Shaping a minibinder against inosine-5'-monophosphate dehydrogenase

An arginine stands out at this site on inosine-5'-monophosphate dehydrogenase, offering a positive charge beside a largely nonpolar helical surface. An 88-residue minibinder lays two helices across it. All structures and outcomes here are predictions from a structural model, and none has been measured.

Target sequence: MAVKSFQGARAKKTGTKTPQLLVRDIMCQNLILFHPEQSIHEVMQKFVKYRISGGPVVNNAGKLVGVISEADCMKEISDSRYFNMPILDKSVQNFMTDGVDTIDASKSLFEAASLFSNSTRRRYPVMEKGRLVGQLSRKDVVLAALNLKSNTWRS

Starting binder: NRREERIRELFRLLARAAKLMRRLEESGNTSEEAKKLKEKLERIFYPILMKLLKLDDDDDDDDDFDDDDFDEVDEFFDRFERFLEANQ

Folding the sequences together gives this model.
Amino acid sequence: MAVKSFQGARAKKTGTKTPQLLVRDIMCQNLILFHPEQSIHEVMQKFVKYRISGGPVVNNAGKLVGVISEADCMKEISDSRYFNMPILDKSVQNFMTDGVDTIDASKSLFEAASLFSNSTRRRYPVMEKGRLVGQLSRKDVVLAALNLKSNTWRS
Amino acid sequence: NRREERIRELFRLLARAAKLMRRLEESGNTSEEAKKLKEKLERIFYPILMKLLKLDDDDDDDDDFDDDDFDEVDEFFDRFERFLEANQ
């Protein structure tokens, strides 16, 4: 069984304030990135290799320009379009979702839960000071909430 | 679809519960009523999280998820909020 852990736990300050988990404390920082010029074939190979269903698309300057998902790829592959294309040569830019909604790394656990309550997305790119720093999934929020309960109420 | 709608509703309840817990902790209120409200909030938290884990599972075994009474949970949250406002 693969252990999924977040290595982003920073040194805890013994605070004079109530500790609260932020998106940066719970997000996945082990990003698998895609580029607009990559072929769909290359993208699907990455999905299989890393056992992922999508990820952020960044340009040569490192700017977040979109997200690409397994569903995006499969929608365009199925049906007659598959037979009209020379295999999977089309690029990510043709299939990715632009206008990417993101979440800031400074948001709280409850703000992240609120985002997912109004969303059809399973995950969001995480931004900090205009840079892509991670990815947050629904499962990340749930597991963090379980861990918070264990830590907060044991003393 | 219906499964995704239930997931969104559970996240709404989770967000509300987490916010109330944070507000209680920030208030510093240690009265017996505050302790009872916190205890009940904790008992609501865990089933919400377990339902989310089950519903987010890719193998869909979700045949009884329409029966939750979210109104009763929201009524409790409303009461919790009134307590916090009265004891600011």

That arginine is the target's Arg138. Every change is made in the binder, and every contact partner named belongs to the target. Each variant is built on and compared with the baseline, the best design so far.

We begin with glutamate 4 to lysine and leucine 49 to methionine. Glu4, on the first helix, forms a salt bridge with Arg138, while Leu49, on the second, rests against Val142, Ala145 and Leu146. Predicted affinity falls far below the baseline. The variant has no reliable placement on the target. Lysine probably repels Arg138, though the methionine may also contribute.

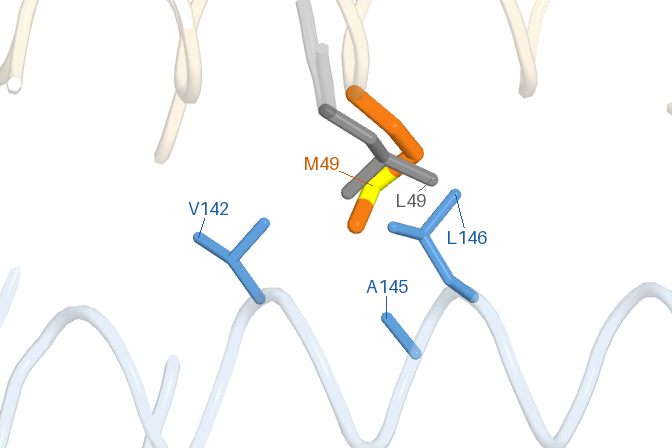
Leucine 49 to methionine beside Val142, Ala145 and Leu146, with the old side chain gray, the new one orange and target residues blue. The close-ups each come from a single predicted structure, whose polar contacts are dashed; the text counts only contacts that most of the models share.

Next come arginine 22 to tryptophan and phenylalanine 45 to arginine. Arg22 hydrogen-bonds to Gln20 and touches Phe110, and Phe45 lies against Trp153. The changes seem to help predicted binding, and this variant becomes the baseline. Trp22 leans on Gln20, Arg45 hydrogen-bonds to the backbone of Ala145, and the binder's Asp56 adds packing against Arg138. Either change could account for the gain.

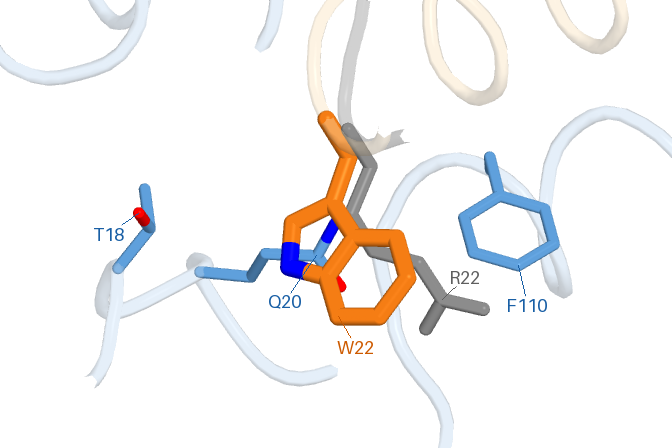
Arginine 22 to tryptophan, with the target's Thr18, Gln20 and Phe110.

Consider phenylalanine 11 to alanine and alanine 18 to methionine, both on the first helix. Phe11 sits among Ala113, Phe116, Ser117, Arg138, Val141 and Val142, and Ala18 touches Phe110. Should these changes be made, recognition is expected to deteriorate sharply. No convincing complex emerges, plausibly because alanine leaves the ring's pocket empty.

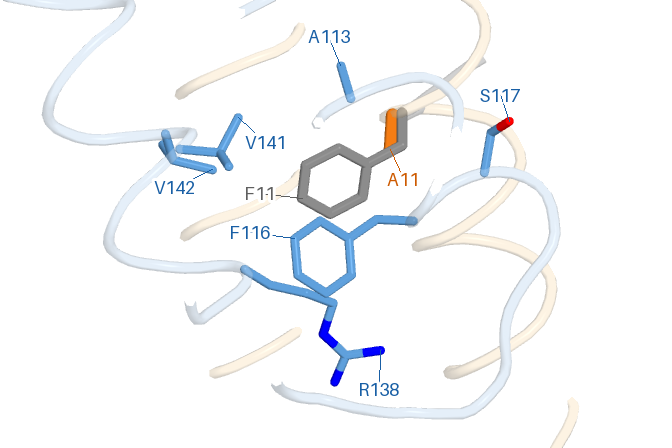
Phenylalanine 11 to alanine, overlaid on the earlier pose, with the target's Ala113, Phe116 and Arg138.

Now take alanine 15 to lysine and glutamate 42 to glycine. Ala15 lies against Ala113 and Ser114, and Glu42 against Lys149. This pair greatly weakens predicted affinity, leaving the binding position uncertain. Lysine may be too long for alanine's space, and glycine may loosen the second helix.

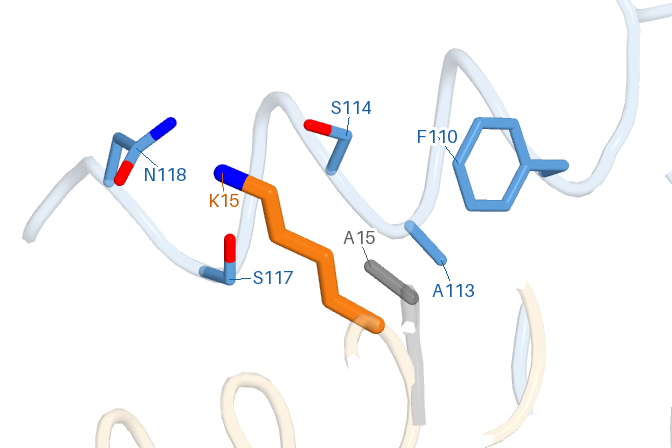
Alanine 15 to lysine near the target's Phe110, Ala113 and Ser114.

Another variant combines alanine 18 to isoleucine with methionine 21 to glutamate. Ala18 meets Phe110, and Met21 meets Trp153. Predicted affinity rises, and both changes enter the baseline. Ile18 reaches Leu109 as well as Phe110, the binder's Ala15 gains Phe110, and Glu21 only grazes Thr152. Fuller nonpolar packing may outweigh the losses, which include Arg45's hydrogen bond and Leu14's contact with Ala113.

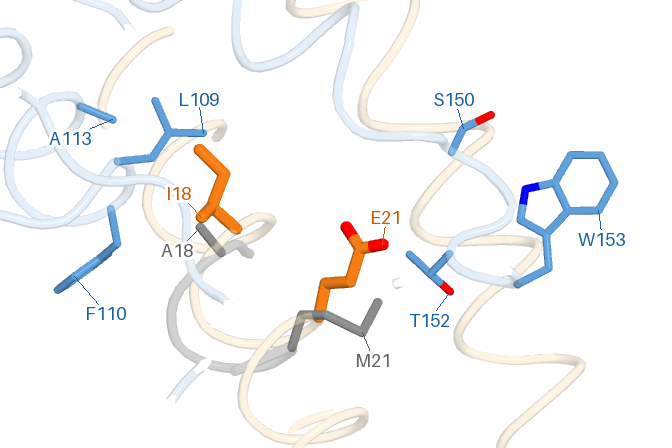
Alanine 18 to isoleucine and methionine 21 to glutamate, with the target's Leu109, Phe110, Thr152 and Trp153.

Glutamate 4 to tyrosine comes with leucine 53 to phenylalanine. Glu4 pairs with Arg138, and Leu53 touches Val142 from the second helix. The changes seem to hurt predicted binding. Tyr4 merely brushes Arg138, and Phe53 finds no partner beyond Val142. The missing salt bridge is the likelier cause.

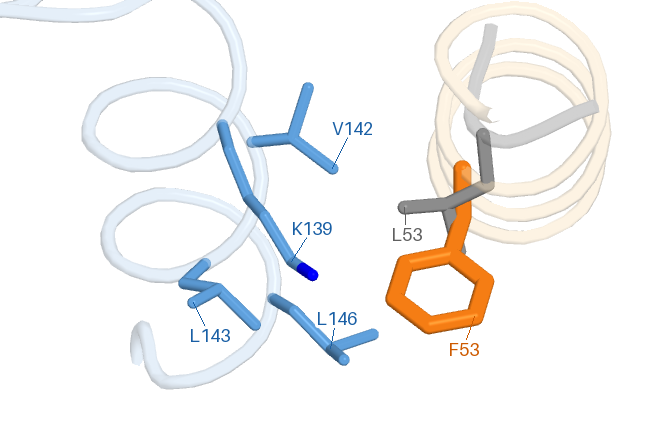
Leucine 53 to phenylalanine near the target's Lys139, Val142 and Leu146.

Consider arginine 8 to leucine and alanine 15 to valine. Arg8 runs along Ser117, Asn118 and Ser119, while Ala15 faces Phe110, Ala113 and Ser114. With these changes, modelled recognition deteriorates badly, and no dependable pose is found. Leucine may suit that polar stretch poorly, or branched valine may crowd the target's helix.

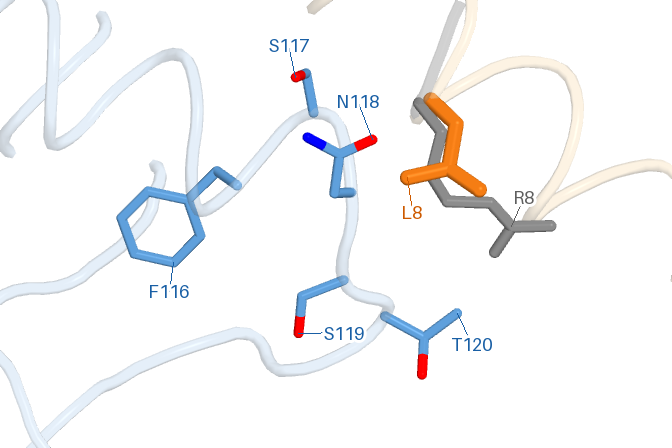
Arginine 8 to leucine beside the target's Ser117, Asn118 and Ser119.

Now take glutamate 25 to phenylalanine and glutamate 42 to glutamine. Glu25 skims Thr152, and Glu42 has no lasting partner in this baseline. The pair leaves predicted affinity about as it is, and neither change is kept. Phe25 makes no stable contact and Gln42 grazes Ser150, although the binder's Trp22 picks up Pro19. Both positions appear peripheral.

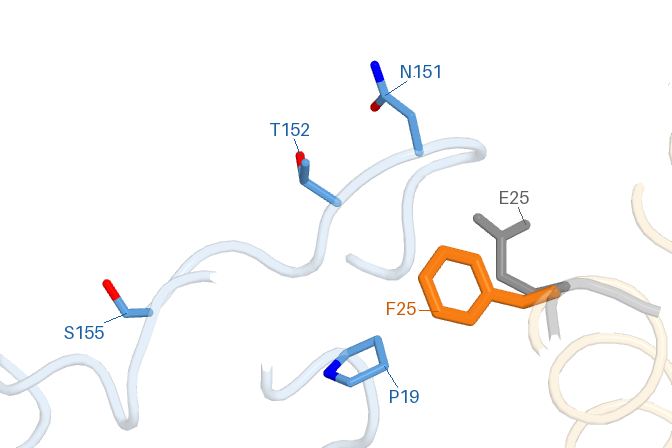
Glutamate 25 to phenylalanine near the target's Pro19 and Thr152.

The next variant carries phenylalanine 11 to methionine and glutamate 21 to methionine. Phe11 fills the pocket beside Arg138, and Glu21 brushes Thr152. Predicted affinity decreases. Met11 keeps much of the pocket but loses Val141 and Val142, while Met21 gains Leu148 and Trp153. Extra contact at the rim apparently cannot repay a less complete fit in the pocket.

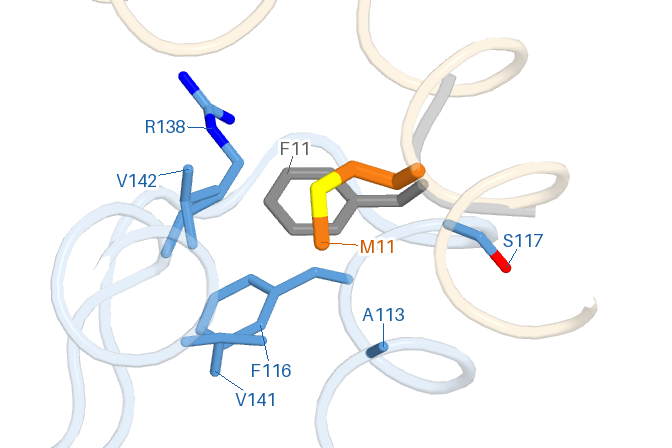
Phenylalanine 11 to methionine among the target's Phe116, Arg138, Val141 and Val142.

Phenylalanine 11 to leucine comes with leucine 14 to histidine. Phe11 spans from Ala113 to Val142, and Leu14 touches Ala145. The changes seem to hurt predicted binding severely, with no trustworthy placement. Leucine lacks the ring's broad face, and histidine brings polarity to a greasy surface, so either could be responsible.

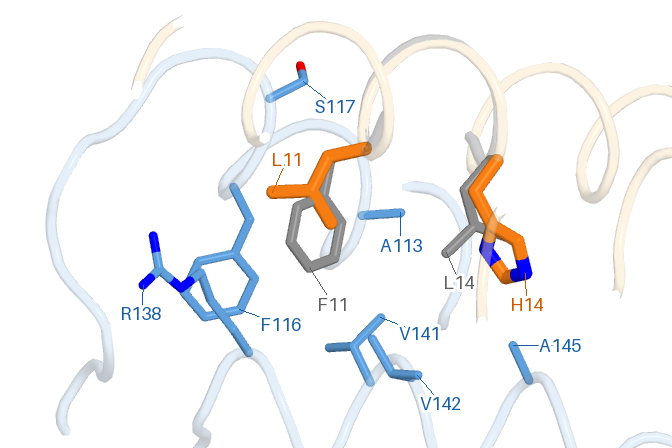
Phenylalanine 11 to leucine and leucine 14 to histidine, overlaid on the earlier pose, with the target's Phe116, Val142 and Ala145.

Consider methionine 50 to leucine and aspartate 58 to histidine. Met50 touches Leu146, while Asp58, in a loop, has no steady partner. Should these changes be made, recognition is expected to continue about unaltered, so the baseline stands. Neither new side chain holds a contact, suggesting that Met50's contribution is small.

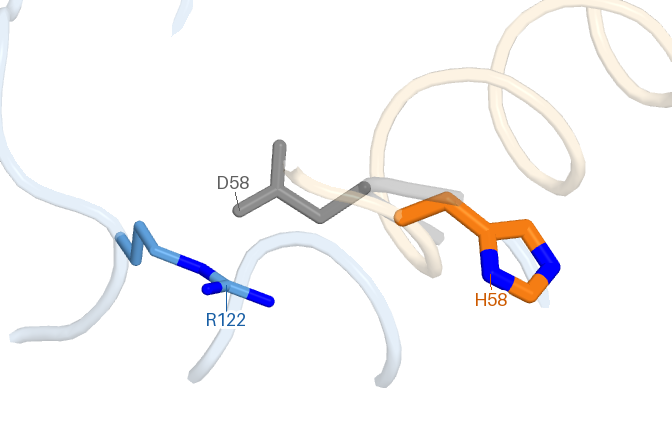
Aspartate 58 to histidine near the target's Arg122.

Now take phenylalanine 11 to valine and aspartate 58 to asparagine. Phe11 occupies its pocket, and Asp58 is unengaged. This pair greatly weakens predicted affinity and yields no credible pose. Since position 58 has just tolerated histidine, the short valine is the likely cause.

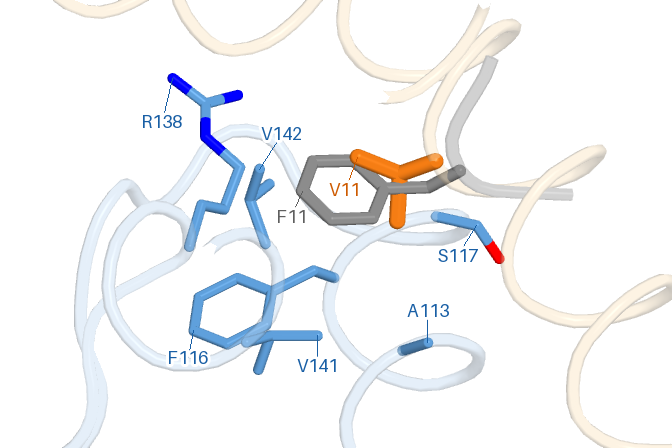
Phenylalanine 11 to valine among the target's Ala113, Phe116 and Val142.

Another variant joins phenylalanine 11 to tyrosine with leucine 14 to methionine. The old residues contact the pocket and nearby Ala145, respectively. Predicted affinity drops steeply. Tyr11 hydrogen-bonds to the backbone of Arg138 but loses Ala113, and Met14 touches its surroundings only lightly. The pocket may accommodate a hydroxyl poorly, though looser packing at 14 could also matter.

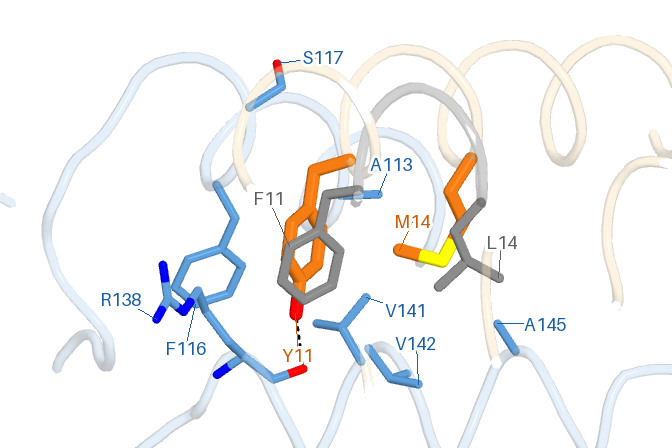
Phenylalanine 11 to tyrosine and leucine 14 to methionine, with the target's Ala113, Arg138 and Ala145.

Arginine 8 to glutamate comes with phenylalanine 11 to glutamine. Arg8 follows Ser117 through Ser119, and Phe11 shares Ser117 from within the pocket. The changes seem very harmful to predicted binding, and the pose is unresolved. Burying a polar amide is probably costly, and the charge reversal may add to that.

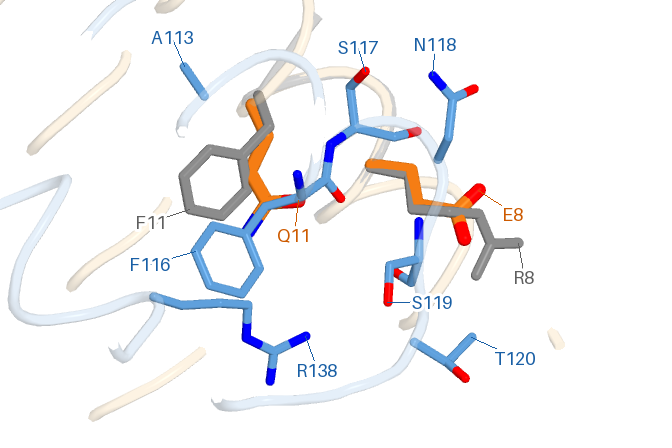
Arginine 8 to glutamate and phenylalanine 11 to glutamine, overlaid on the earlier pose, with the target's Phe116, Ser117 and Ser119.

Consider phenylalanine 11 to aspartate and arginine 45 to histidine. Phe11 lies against Arg138 and its nonpolar neighbors, while Arg45 grazes Ala145 and Leu148. With these changes, modelled recognition deteriorates sharply, and no reliable complex forms. Even beside an arginine, a small charged group seems a poor substitute for the ring.

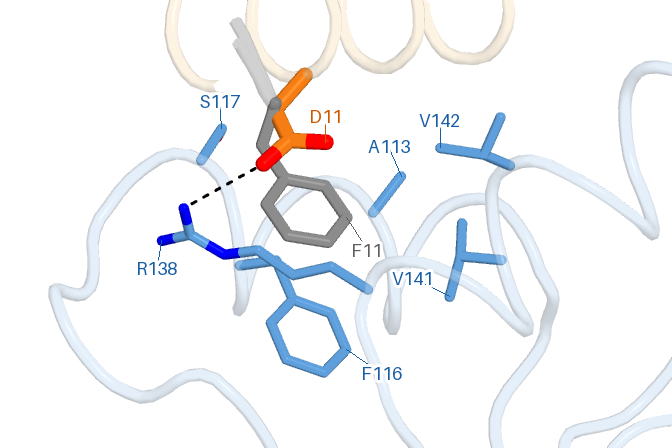
Phenylalanine 11 to aspartate among the target's Phe116, Arg138 and Val141.

Now take arginine 12 to threonine and tyrosine 46 to histidine. Arg12 skims Ser117, and Tyr46 rests on Leu146. The pair leaves predicted affinity roughly as it is and is not kept. Thr12 and His46 brush those same partners, and the binder's Arg8 loses Ser119. These edge contacts appear to count for little.

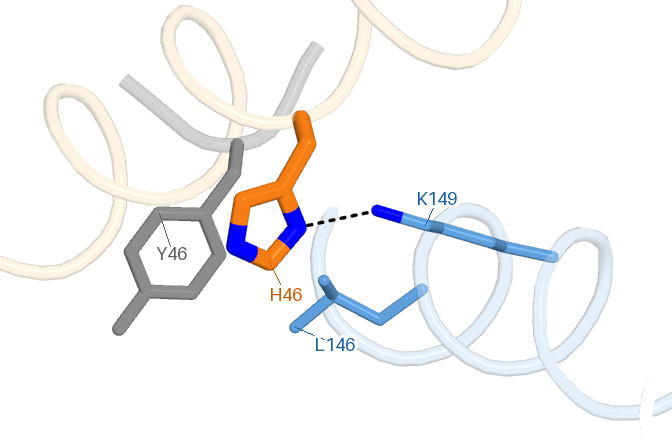
Tyrosine 46 to histidine near the target's Leu146 and Lys149.

The next variant pairs phenylalanine 11 to valine with arginine 45 to glutamine. Phe11 reaches across to Val141 and Val142, and Arg45 lightly touches Ala145 and Leu148. Predicted affinity falls far below the baseline. Val11 loses both target valines. Gln45 hydrogen-bonds to Lys149, and the binder's Glu21 and Asp58 form salt bridges with Lys149 and Arg122, respectively. These polar gains apparently cannot offset an underfilled pocket.

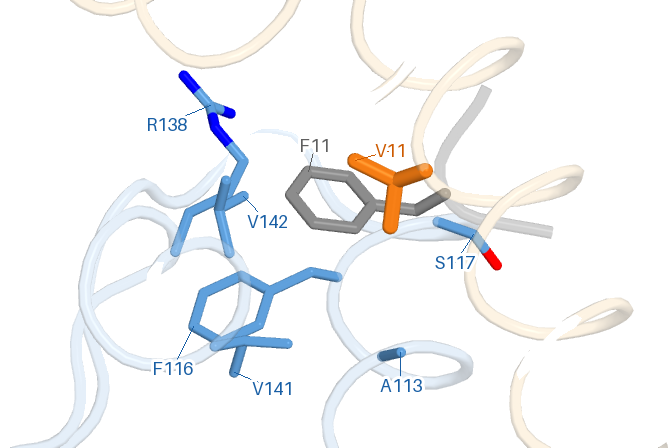
Phenylalanine 11 to valine, with the target's Arg138, Val141 and Val142.

Arginine 8 to glutamine comes with isoleucine 18 to phenylalanine. Arg8 lines Ser117, Asn118 and Ser119, and Ile18 covers Leu109 and Phe110. The changes seem to do little to predicted binding, and the baseline stays. Gln8 hydrogen-bonds to the backbone of Ser119. Phe18 additionally reaches Ala113, Val141, Ala145 and Leu148, while the binder's Leu14 loses Ala145. The contacts do not explain why this wider reach brings no gain.

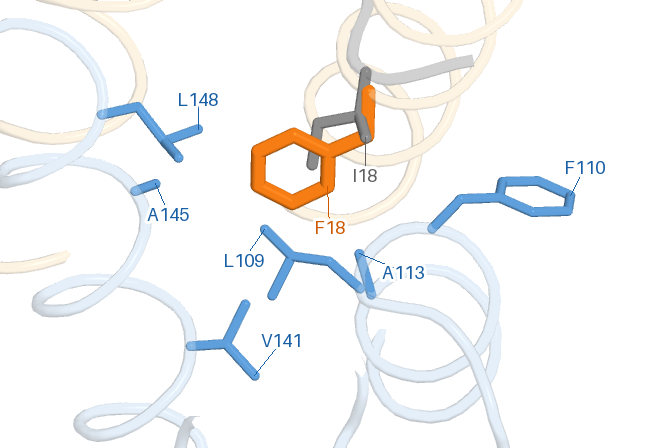
Isoleucine 18 to phenylalanine among the target's Leu109, Phe110, Ala145 and Leu148.

The best design overall carries alanine 18 to isoleucine, methionine 21 to glutamate, arginine 22 to tryptophan and phenylalanine 45 to arginine. It is predicted to bind far better than the starting design, with a confidently modelled interface.

Final binder: NRREERIRELFRLLARAIKLEWRLEESGNTSEEAKKLKEKLERIRYPILMKLLKLDDDDDDDDDFDDDDFDEVDEFFDRFERFLEANQ

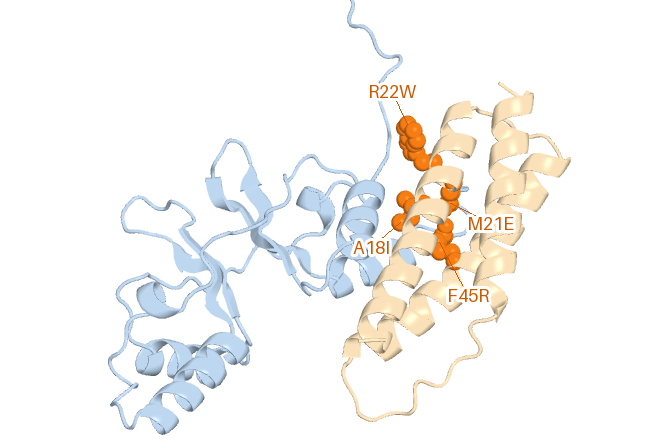
The final complex, with the target pale blue, the binder pale orange and the side chains that differ from the start as orange spheres.

The predictions favor, above all, phenylalanine at binder position 11, filling the pocket between the target's Ala113, Phe116, Arg138, Val141 and Val142. Every variant replacing it fares worse, with methionine the least damaging, though each carries a second change. They also favor acidic residues at 4 and 56 to meet Arg138, a long polar side chain at 8, a small alanine at 15, and a larger nonpolar residue at 18 against Leu109 and Phe110. Leucines at 14, 49, 52 and 53 cover the surface around the target's Val142, Ala145 and Leu146. Trp22, Glu21 and Arg45 belong to the favored design without individual proof of benefit, while positions 12, 25, 46, 50 and 58 look more tolerant. The predictions argue against losing the charge at 4, enlarging 15, or giving up the ring at 11 for polar contacts at the rim.